User: The target is a hemerythrin-like domain-containing protein from Polyporaceae: MSLDIIEILKTDEDNIHDLYIRWKAAQTTDKIAIGNTLMREMFVHGDAKSISVYNSFEYNLGLKKDADMNRKVHDQIKQYILEADRAQPGSQEYDSAIKRAVDIFLQHSQAEDQQLRQAEKKLSVEESDKLARAFLKARRNASTNQLSPKKEFVSVKTPLPQV

The starting minibinder is: MARLRRRIDRSLDDIERLVAANRAELGEERYERARRKIEEIRGVSDEDFLRTFLELLRILFGAEGDDDDEQFDPEPMLAYLERRIRRHKRRQ

Predicted structure:
């Protein structure tokens, strides 16, 4: 069976939404591990899309304008993640940066869904499977070296396939 | 293991229906291998259960060609199948 790139991306997006619900409900000390996981997941998701999905938009599908705009949105998300990373967990600055990063991420994911469905119409089943596998590989190999080292994380709701 | 076994067992009929719905994509040879493997899972001992499920995953998601060394983590792959099953049910 082929992998479906849209279902793979939605799994990540659902996990980030779930982490954010958990983060908002958590006591201040519990927020640290959830927040570390939110930052990691948004960071690696954006980098993985940039070298897989958005490369396909740019080089294979004639959608360079969309690819460039989507990369810029993920760069903006990263800047808020870096603000949160520099802030003290539990501070207003930390909470505001996390909230802003997640708000932009979820809004972007919703807006991007239509682009992805239109792009998928231009892909064969085989091309969609290769793109999904490319995204999963890129995500697995993504680095968080720009973030301060973290010791505490929580599990995501639905782990992604390792293919 | 017991929790994963029960989760897989609950999904086997839905997995079989999903495999059947994707028969044209799989091709007849892979489809028949997947069908036989699903029946094998239903009858296998607890000792062999996980190995047999991983063999099904390789039939379904293994890259075309000679990548027999692919290793799947069964829990994330089952979660993916569960998402596909939910999508399949919504389209009916």
């Amino acid at each position: 069976m082929s992998l479906d790139i849209i279902e793979i991306l939605k799994t990540d997006e659902d996990n980030i939404h779930d982490l954010y619900i958990r983060w908002k409900a958590a006591q201040t000390t519990d927020k640290i591990a959830i927040g570390n996981t939110l930052m990691r997941e948004m960071f690696v998701h954006g980098d993985a899309k940039s070298i897989s999905v958005y490369n396909s938009f740019e080089y294979n599908l004639g959608l360079k304008k969309d690819a460039d705009m989507n990369r810029k949105v993920h760069d903006q998300i990263k800047q808020y993640i870096l603000e949160a990373d520099r802030a003290q967990p539990g501070s207003q600055e930390y909470d505001s940066a996390i909230k802003r990063a997640v708000d932009i991420f979820l809004q972007h994911s919703q807006a991007e869904d239509q682009q992805l469905r239109q792009a998928e119409k231009k892909l064969s089943v085989e091309e969609s499977d290769k793109l999904a596998r490319a995204f999963l590989k890129a995500r697995r190999n993504a680095s968080t070296n720009q973030l301060s080292p973290k010791k505490e994380f929580v599990s995501v709701k639905t782990p992604l396939p390792q293919v | 293991m017991a929790r994963l076994r029960r989760r897989i067992d609950r999904s086997l009929d839905d997995i079989e229906r999903l495999v059947a719905a994707n028969r044209a994509e799989l091709g007849e040879e892979r489809y028949e291998r997947a069908r036989r493997k699903i029946e094998e899972i239903r009858g296998v001992s607890d000792e062999d259960f996980l190995r047999t499920f991983l063999e099904l995953l390789r039939i379904l998601f293994g890259a075309e060609g000679d990548d027999d060394d692919e290793q799947f983590d069964p829990e994330p792959m089952l979660a993916y199948l569960e998402r596909r099953i939910r999508r399949h049910k919504r389209r009916q």

Where do they meet?

Advisor: The site spans the target's N-terminus, helical stretches E7–N15 and R133–R140, and the S155–Q162 loop. Nothing here is measured in a lab: structures and outcomes alike are computed.

User: Binder loop residue Q71 only grazes target Q162. After Q71Y, is binding predicted to be more or less avid?

Advisor: More avid, so this becomes the parent sequence. The pose shifts, and Y71 lies against target R133, L136, K137 and R140, hydrogen-bonding to R133. Its ring probably suits their long aliphatic segments.

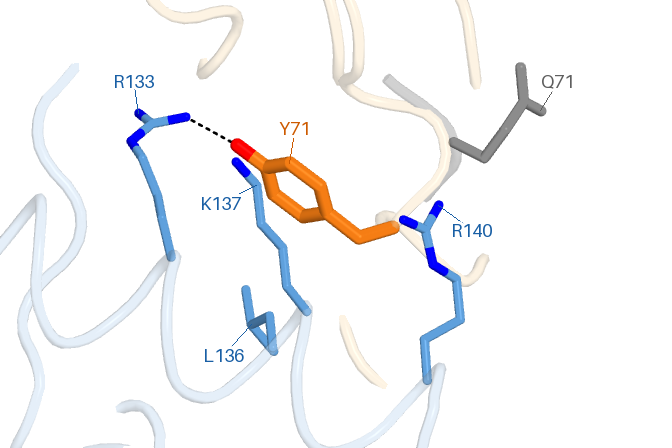
Q71Y beside target R133, L136, K137 and R140, with the old side chain overlaid in gray, the new one orange and target residues blue. Dashes in these pictures mark polar contacts in a single prediction; some don't hold up in repeat predictions, and the text doesn't count them.

User: Binder R7 touches target K157, while R83 forms salt bridges with target E7 and D14. Does R7H+R83Q improve predicted affinity over the parent sequence?

Advisor: No, it is far poorer, with no reliable placement. Losing the salt bridges could explain this, but neither swap is tested alone.

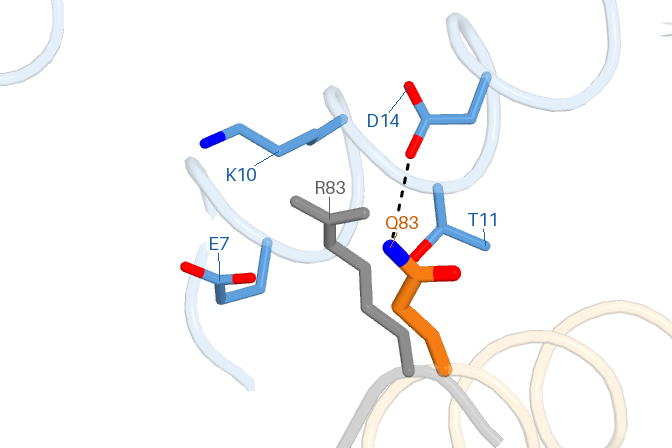
R83Q near target E7, K10, T11 and D14.

User: R84, in the binder's fourth helix, hydrogen-bonds to the target's S2 backbone. Does R84E strengthen modelled binding?

Advisor: No, it weakens sharply, leaving the pose uncertain. The target's acidic D4 and E7 may repel the glutamate.

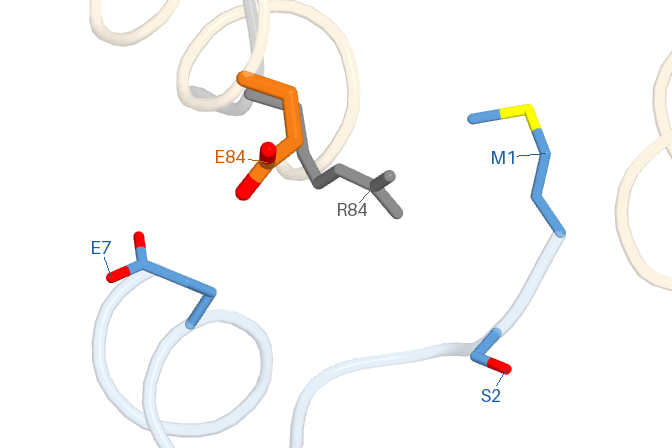
R84E overlaid on the parent pose near target M1, S2 and E7.

User: With R84G removing that side chain, is predicted binding more or less avid?

Advisor: Less avid. G84 makes no lasting contact, and the pose moves, separating Y71 from target L136. Glycine may also loosen the helix.

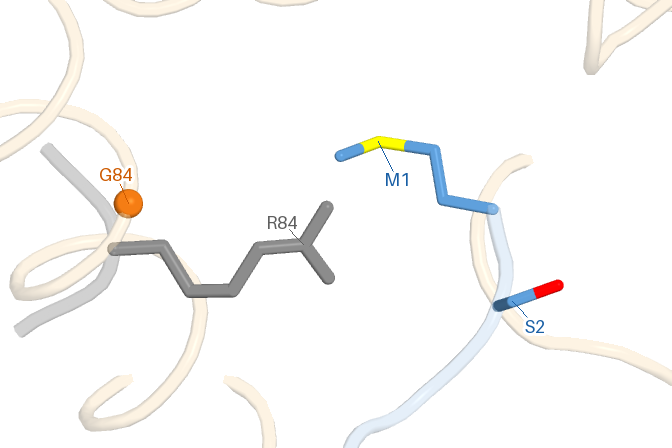
R84G near target M1 and S2.

User: Binder E70's backbone hydrogen-bonds to target R140, and Y71 covers the R133–R140 stretch. Does E70D+Y71Q improve predicted affinity?

Advisor: No, it is much poorer, and no dependable complex emerges. Undoing the tyrosine's gain probably contributes, though E70D's share is unknown.

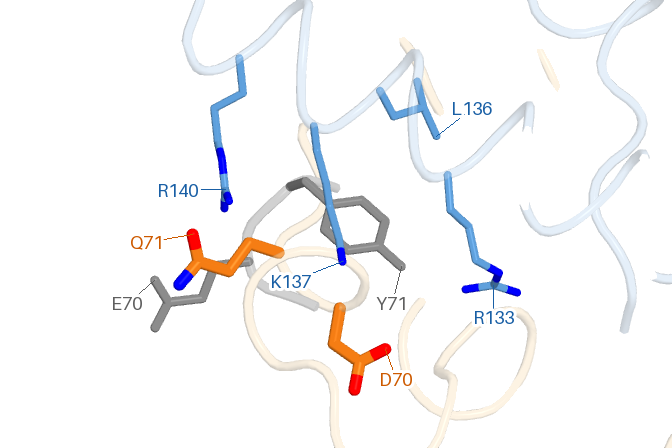
E70D+Y71Q overlaid on the parent pose near target R133, L136, K137 and R140.

User: E82, in the binder's fourth helix, has no persistent target contact. Does E82L strengthen modelled binding?

Advisor: No, it weakens greatly, with no trustworthy pose. The contacts don't explain why.

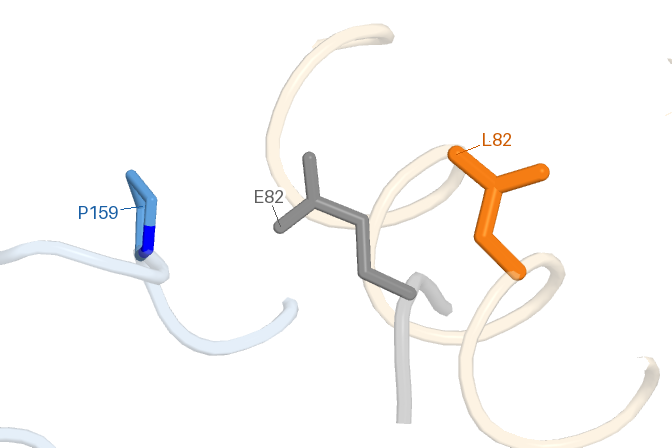
E82L near target P159.

User: Binder R7 meets target K157, and M77 brushes target L3 and L136. After R7Q+M77I, is predicted binding more or less avid?

Advisor: Far less avid, with placement unresolved. Both variants replacing R7 fare badly, but each carries another swap; here, branched isoleucine might suit the helix poorly.

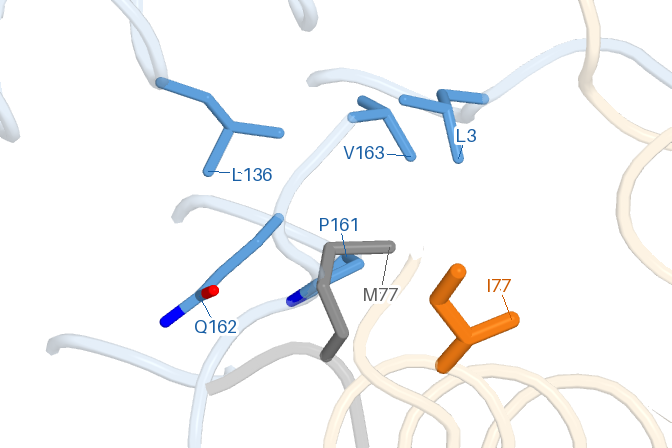
M77I near target L3, L136, P161, Q162 and V163.

User: Y71L+R83D replaces the ring by target R133 and the arginine pairing with target E7 and D14. Is predicted affinity better?

Advisor: No, far poorer, without a credible pose. Aspartate facing those acids should be repelled, although the lost ring may contribute.

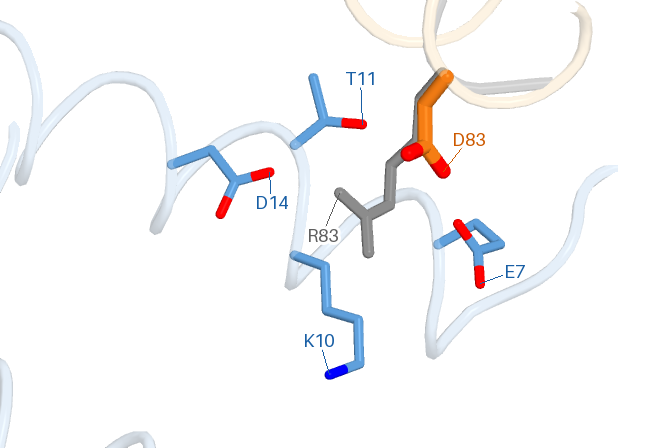
R83D overlaid on the parent pose near target E7, K10, T11 and D14.

User: R3, in the binder's first helix, has no stable contact, and P76, in the fourth, skims target T11 and R139. Does R3Y+P76F strengthen modelled binding?

Advisor: Yes, greatly, making this the parent sequence. Y3 hydrogen-bonds to target S155, while F76 nestles among target I8, T11, D12, L136 and R139. The ring plausibly fills space between target helices that proline leaves empty, but the credit cannot be divided.

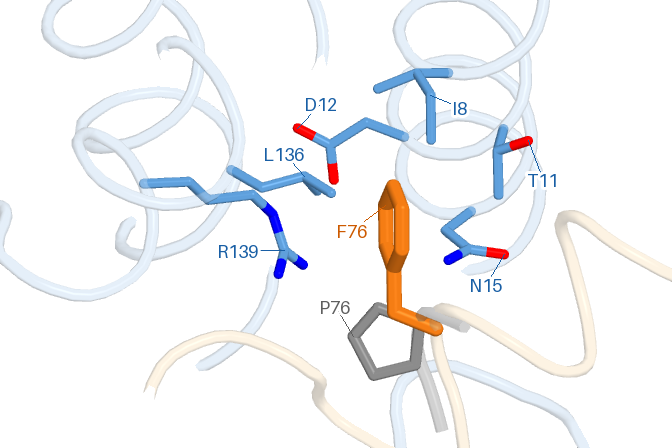
P76F among target I8, T11, D12, N15, L136 and R139.

User: E70Q+Y71A changes both binder loop residues that meet target R140. Is predicted binding more or less avid?

Advisor: Apparently neither, so the parent sequence stays. Q70 hardly reaches R140, but A71's backbone hydrogen-bonds to it. Perhaps the tyrosine matters less with Y3 and F76 present.

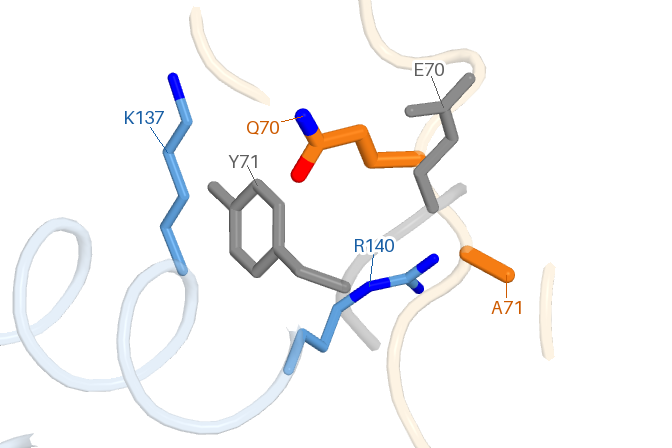
E70Q+Y71A near target K137 and R140, with the old binder overlaid.

User: Binder E70 and R84 hydrogen-bond to target R140 and S2, respectively. Does E70D+R84M improve predicted affinity?

Advisor: Yes, and it becomes the parent sequence. D70 keeps the backbone bond, M84 rests against target E7, and binder F72 gains target L136. Methionine may supply packing without glutamate's charge or glycine's flexibility, though neither swap is isolated.

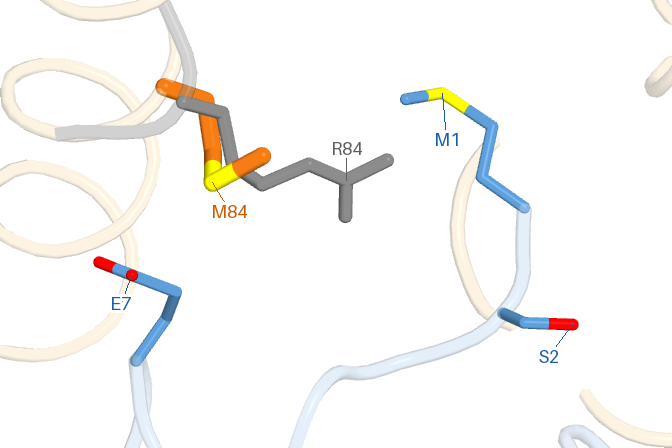
R84M near target M1, S2 and E7.

User: Binder S11 makes no regular contact, and A79 lightly touches target T11, N15 and K157. Does S11N+A79S strengthen modelled binding?

Advisor: No, it matches the parent sequence, which stays. N11 remains unengaged, and S79 hydrogen-bonds to target N15, perhaps merely replacing a bond to water.

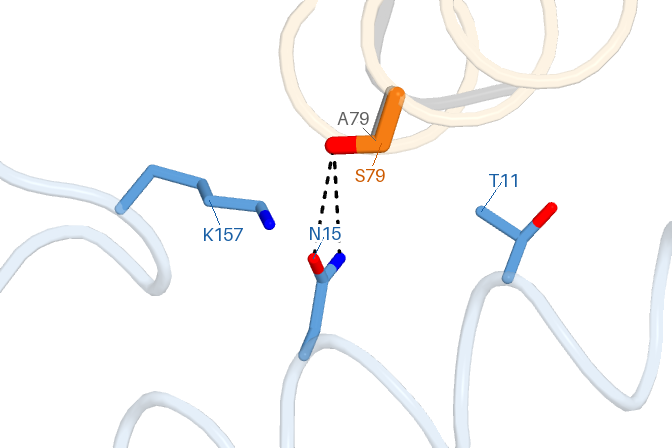
A79S near target T11, N15 and K157.

User: Binder D70's backbone bonds to target R140, and F76 sits between target I8 and L136. After D70I+F76Y, is predicted binding more or less avid?

Advisor: Less avid. I70 loses that bond, Y76 hydrogen-bonds to the I8 backbone, and Y71 slips off target R133 and L136. The hydroxyl may fit awkwardly, but either swap could be responsible.

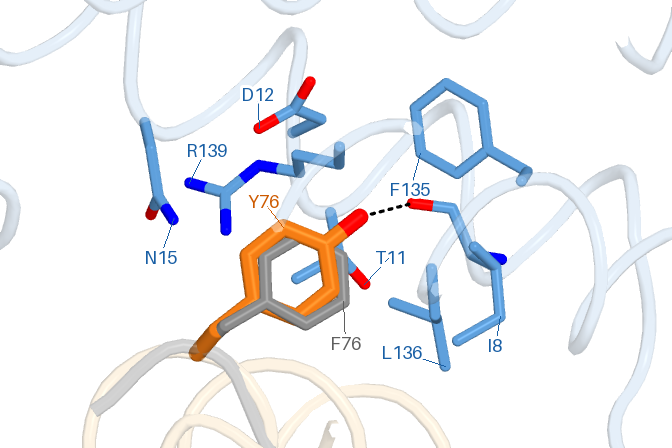
F76Y among target I8, T11, D12, N15, F135, L136 and R139.

User: Binder F72 leans on target L136, and R87 pairs with target D4. Does F72L+R87K improve predicted affinity?

Advisor: No, it is about equal, so neither is kept. L72 scarcely reaches L136, while K87 pairs with target D4 and E7. Either positive residue seems to serve.

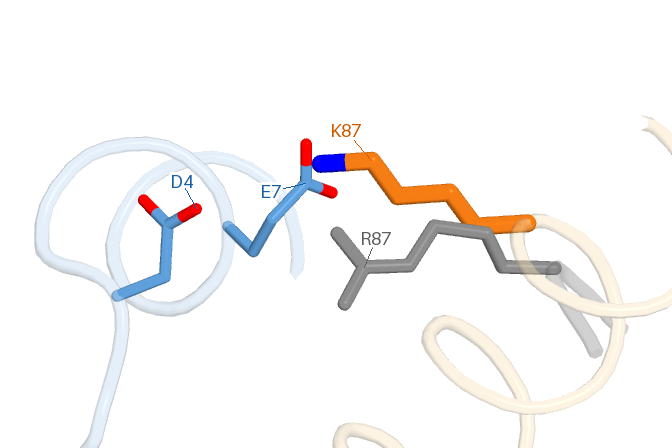
R87K near target D4 and E7.

User: L78 and R91, in the binder's fourth helix, lack lasting target contacts. Does L78I+R91A strengthen modelled binding?

Advisor: No, it stays level, and the parent sequence stands. Neither replacement engages the target, which probably explains it.

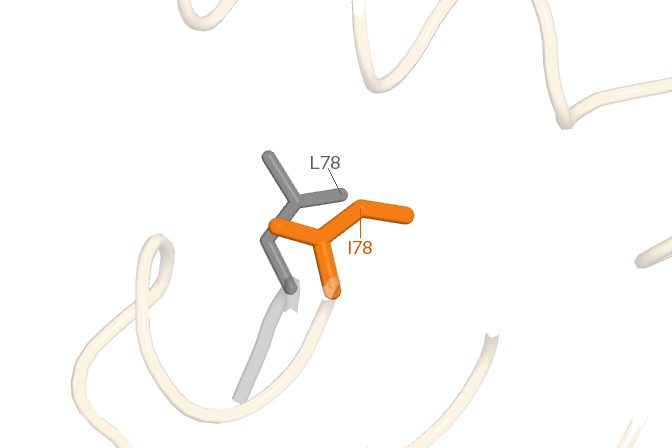
L78I, with no target residue close enough to draw.

User: F72L+A79S alters the binder's contact with target L136 and its light touch on target N15. Is predicted binding more or less avid?

Advisor: It looks unchanged, so neither is kept. L72 and S79 only brush the target, and the N15 hydrogen bond is absent here, suggesting it is marginal.

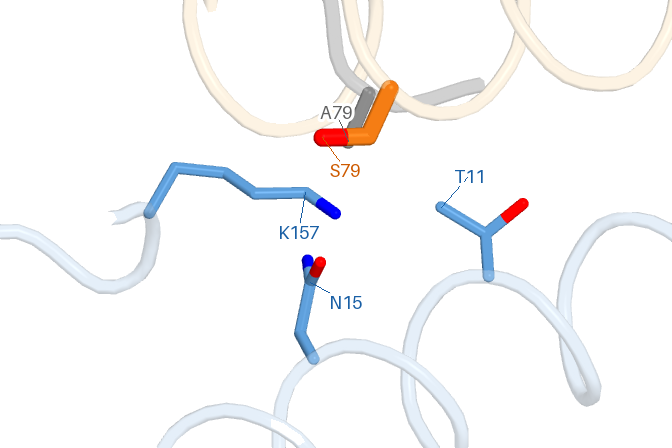
A79S beside target T11, N15 and K157.

User: Binder loop residue E64 has no consistent target contact. Does E64P improve predicted affinity?

Advisor: No, it is about equal, and the parent sequence stays. P64 is also unengaged, and the loop apparently tolerates its rigidity.

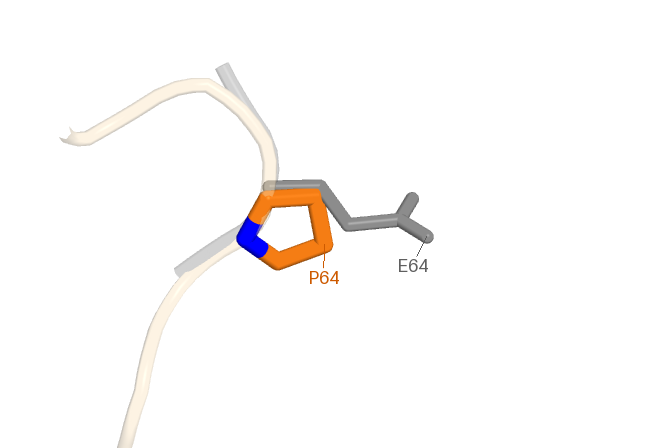
E64P, with no target residue close enough to draw.

User: Which design is best overall?

Advisor: The one carrying R3Y+E70D+Q71Y+P76F+R84M, predicted to bind far better than the start: MAYLRRRIDRSLDDIERLVAANRAELGEERYERARRKIEEIRGVSDEDFLRTFLELLRILFGAEGDDDDDYFDPEFMLAYLERMIRRHKRRQ

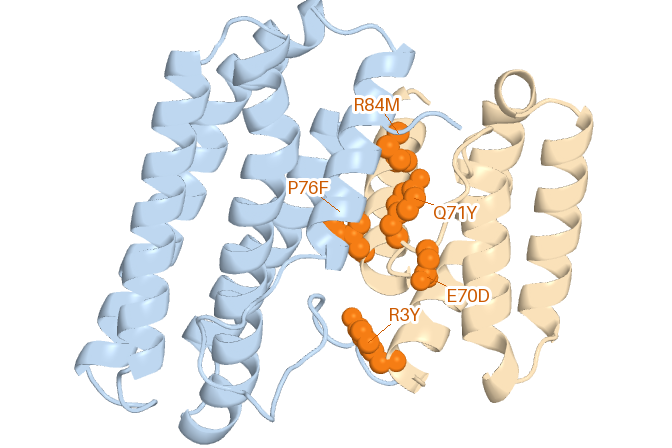
The final complex, with the target pale blue, the binder pale orange and changed side chains as orange spheres.

User: What does this target want from a binder?

Advisor: The predictions favor aromatic anchors: phenylalanine at binder position 76, between target I8 and L136, together with tyrosine at 3, along the target's S155–P159 loop. Tyrosine at 71 helps against target R133–R140, though it seems dispensable once those are present.

They also favor positive residues at binder 83 and 87, facing target D4, E7 and D14, and methionine at 84 alongside aspartate at 70. The binder's acidic D66 and D68 complement target K137 and R140, while L60, F61 and Y80 hold the target's N-terminal segment.

They disfavor glutamate or glycine at binder 84, and leucine at 82. Replacing R7 or R83, or introducing M77I, D70I or F76Y, also looks risky, though that evidence comes only from paired swaps.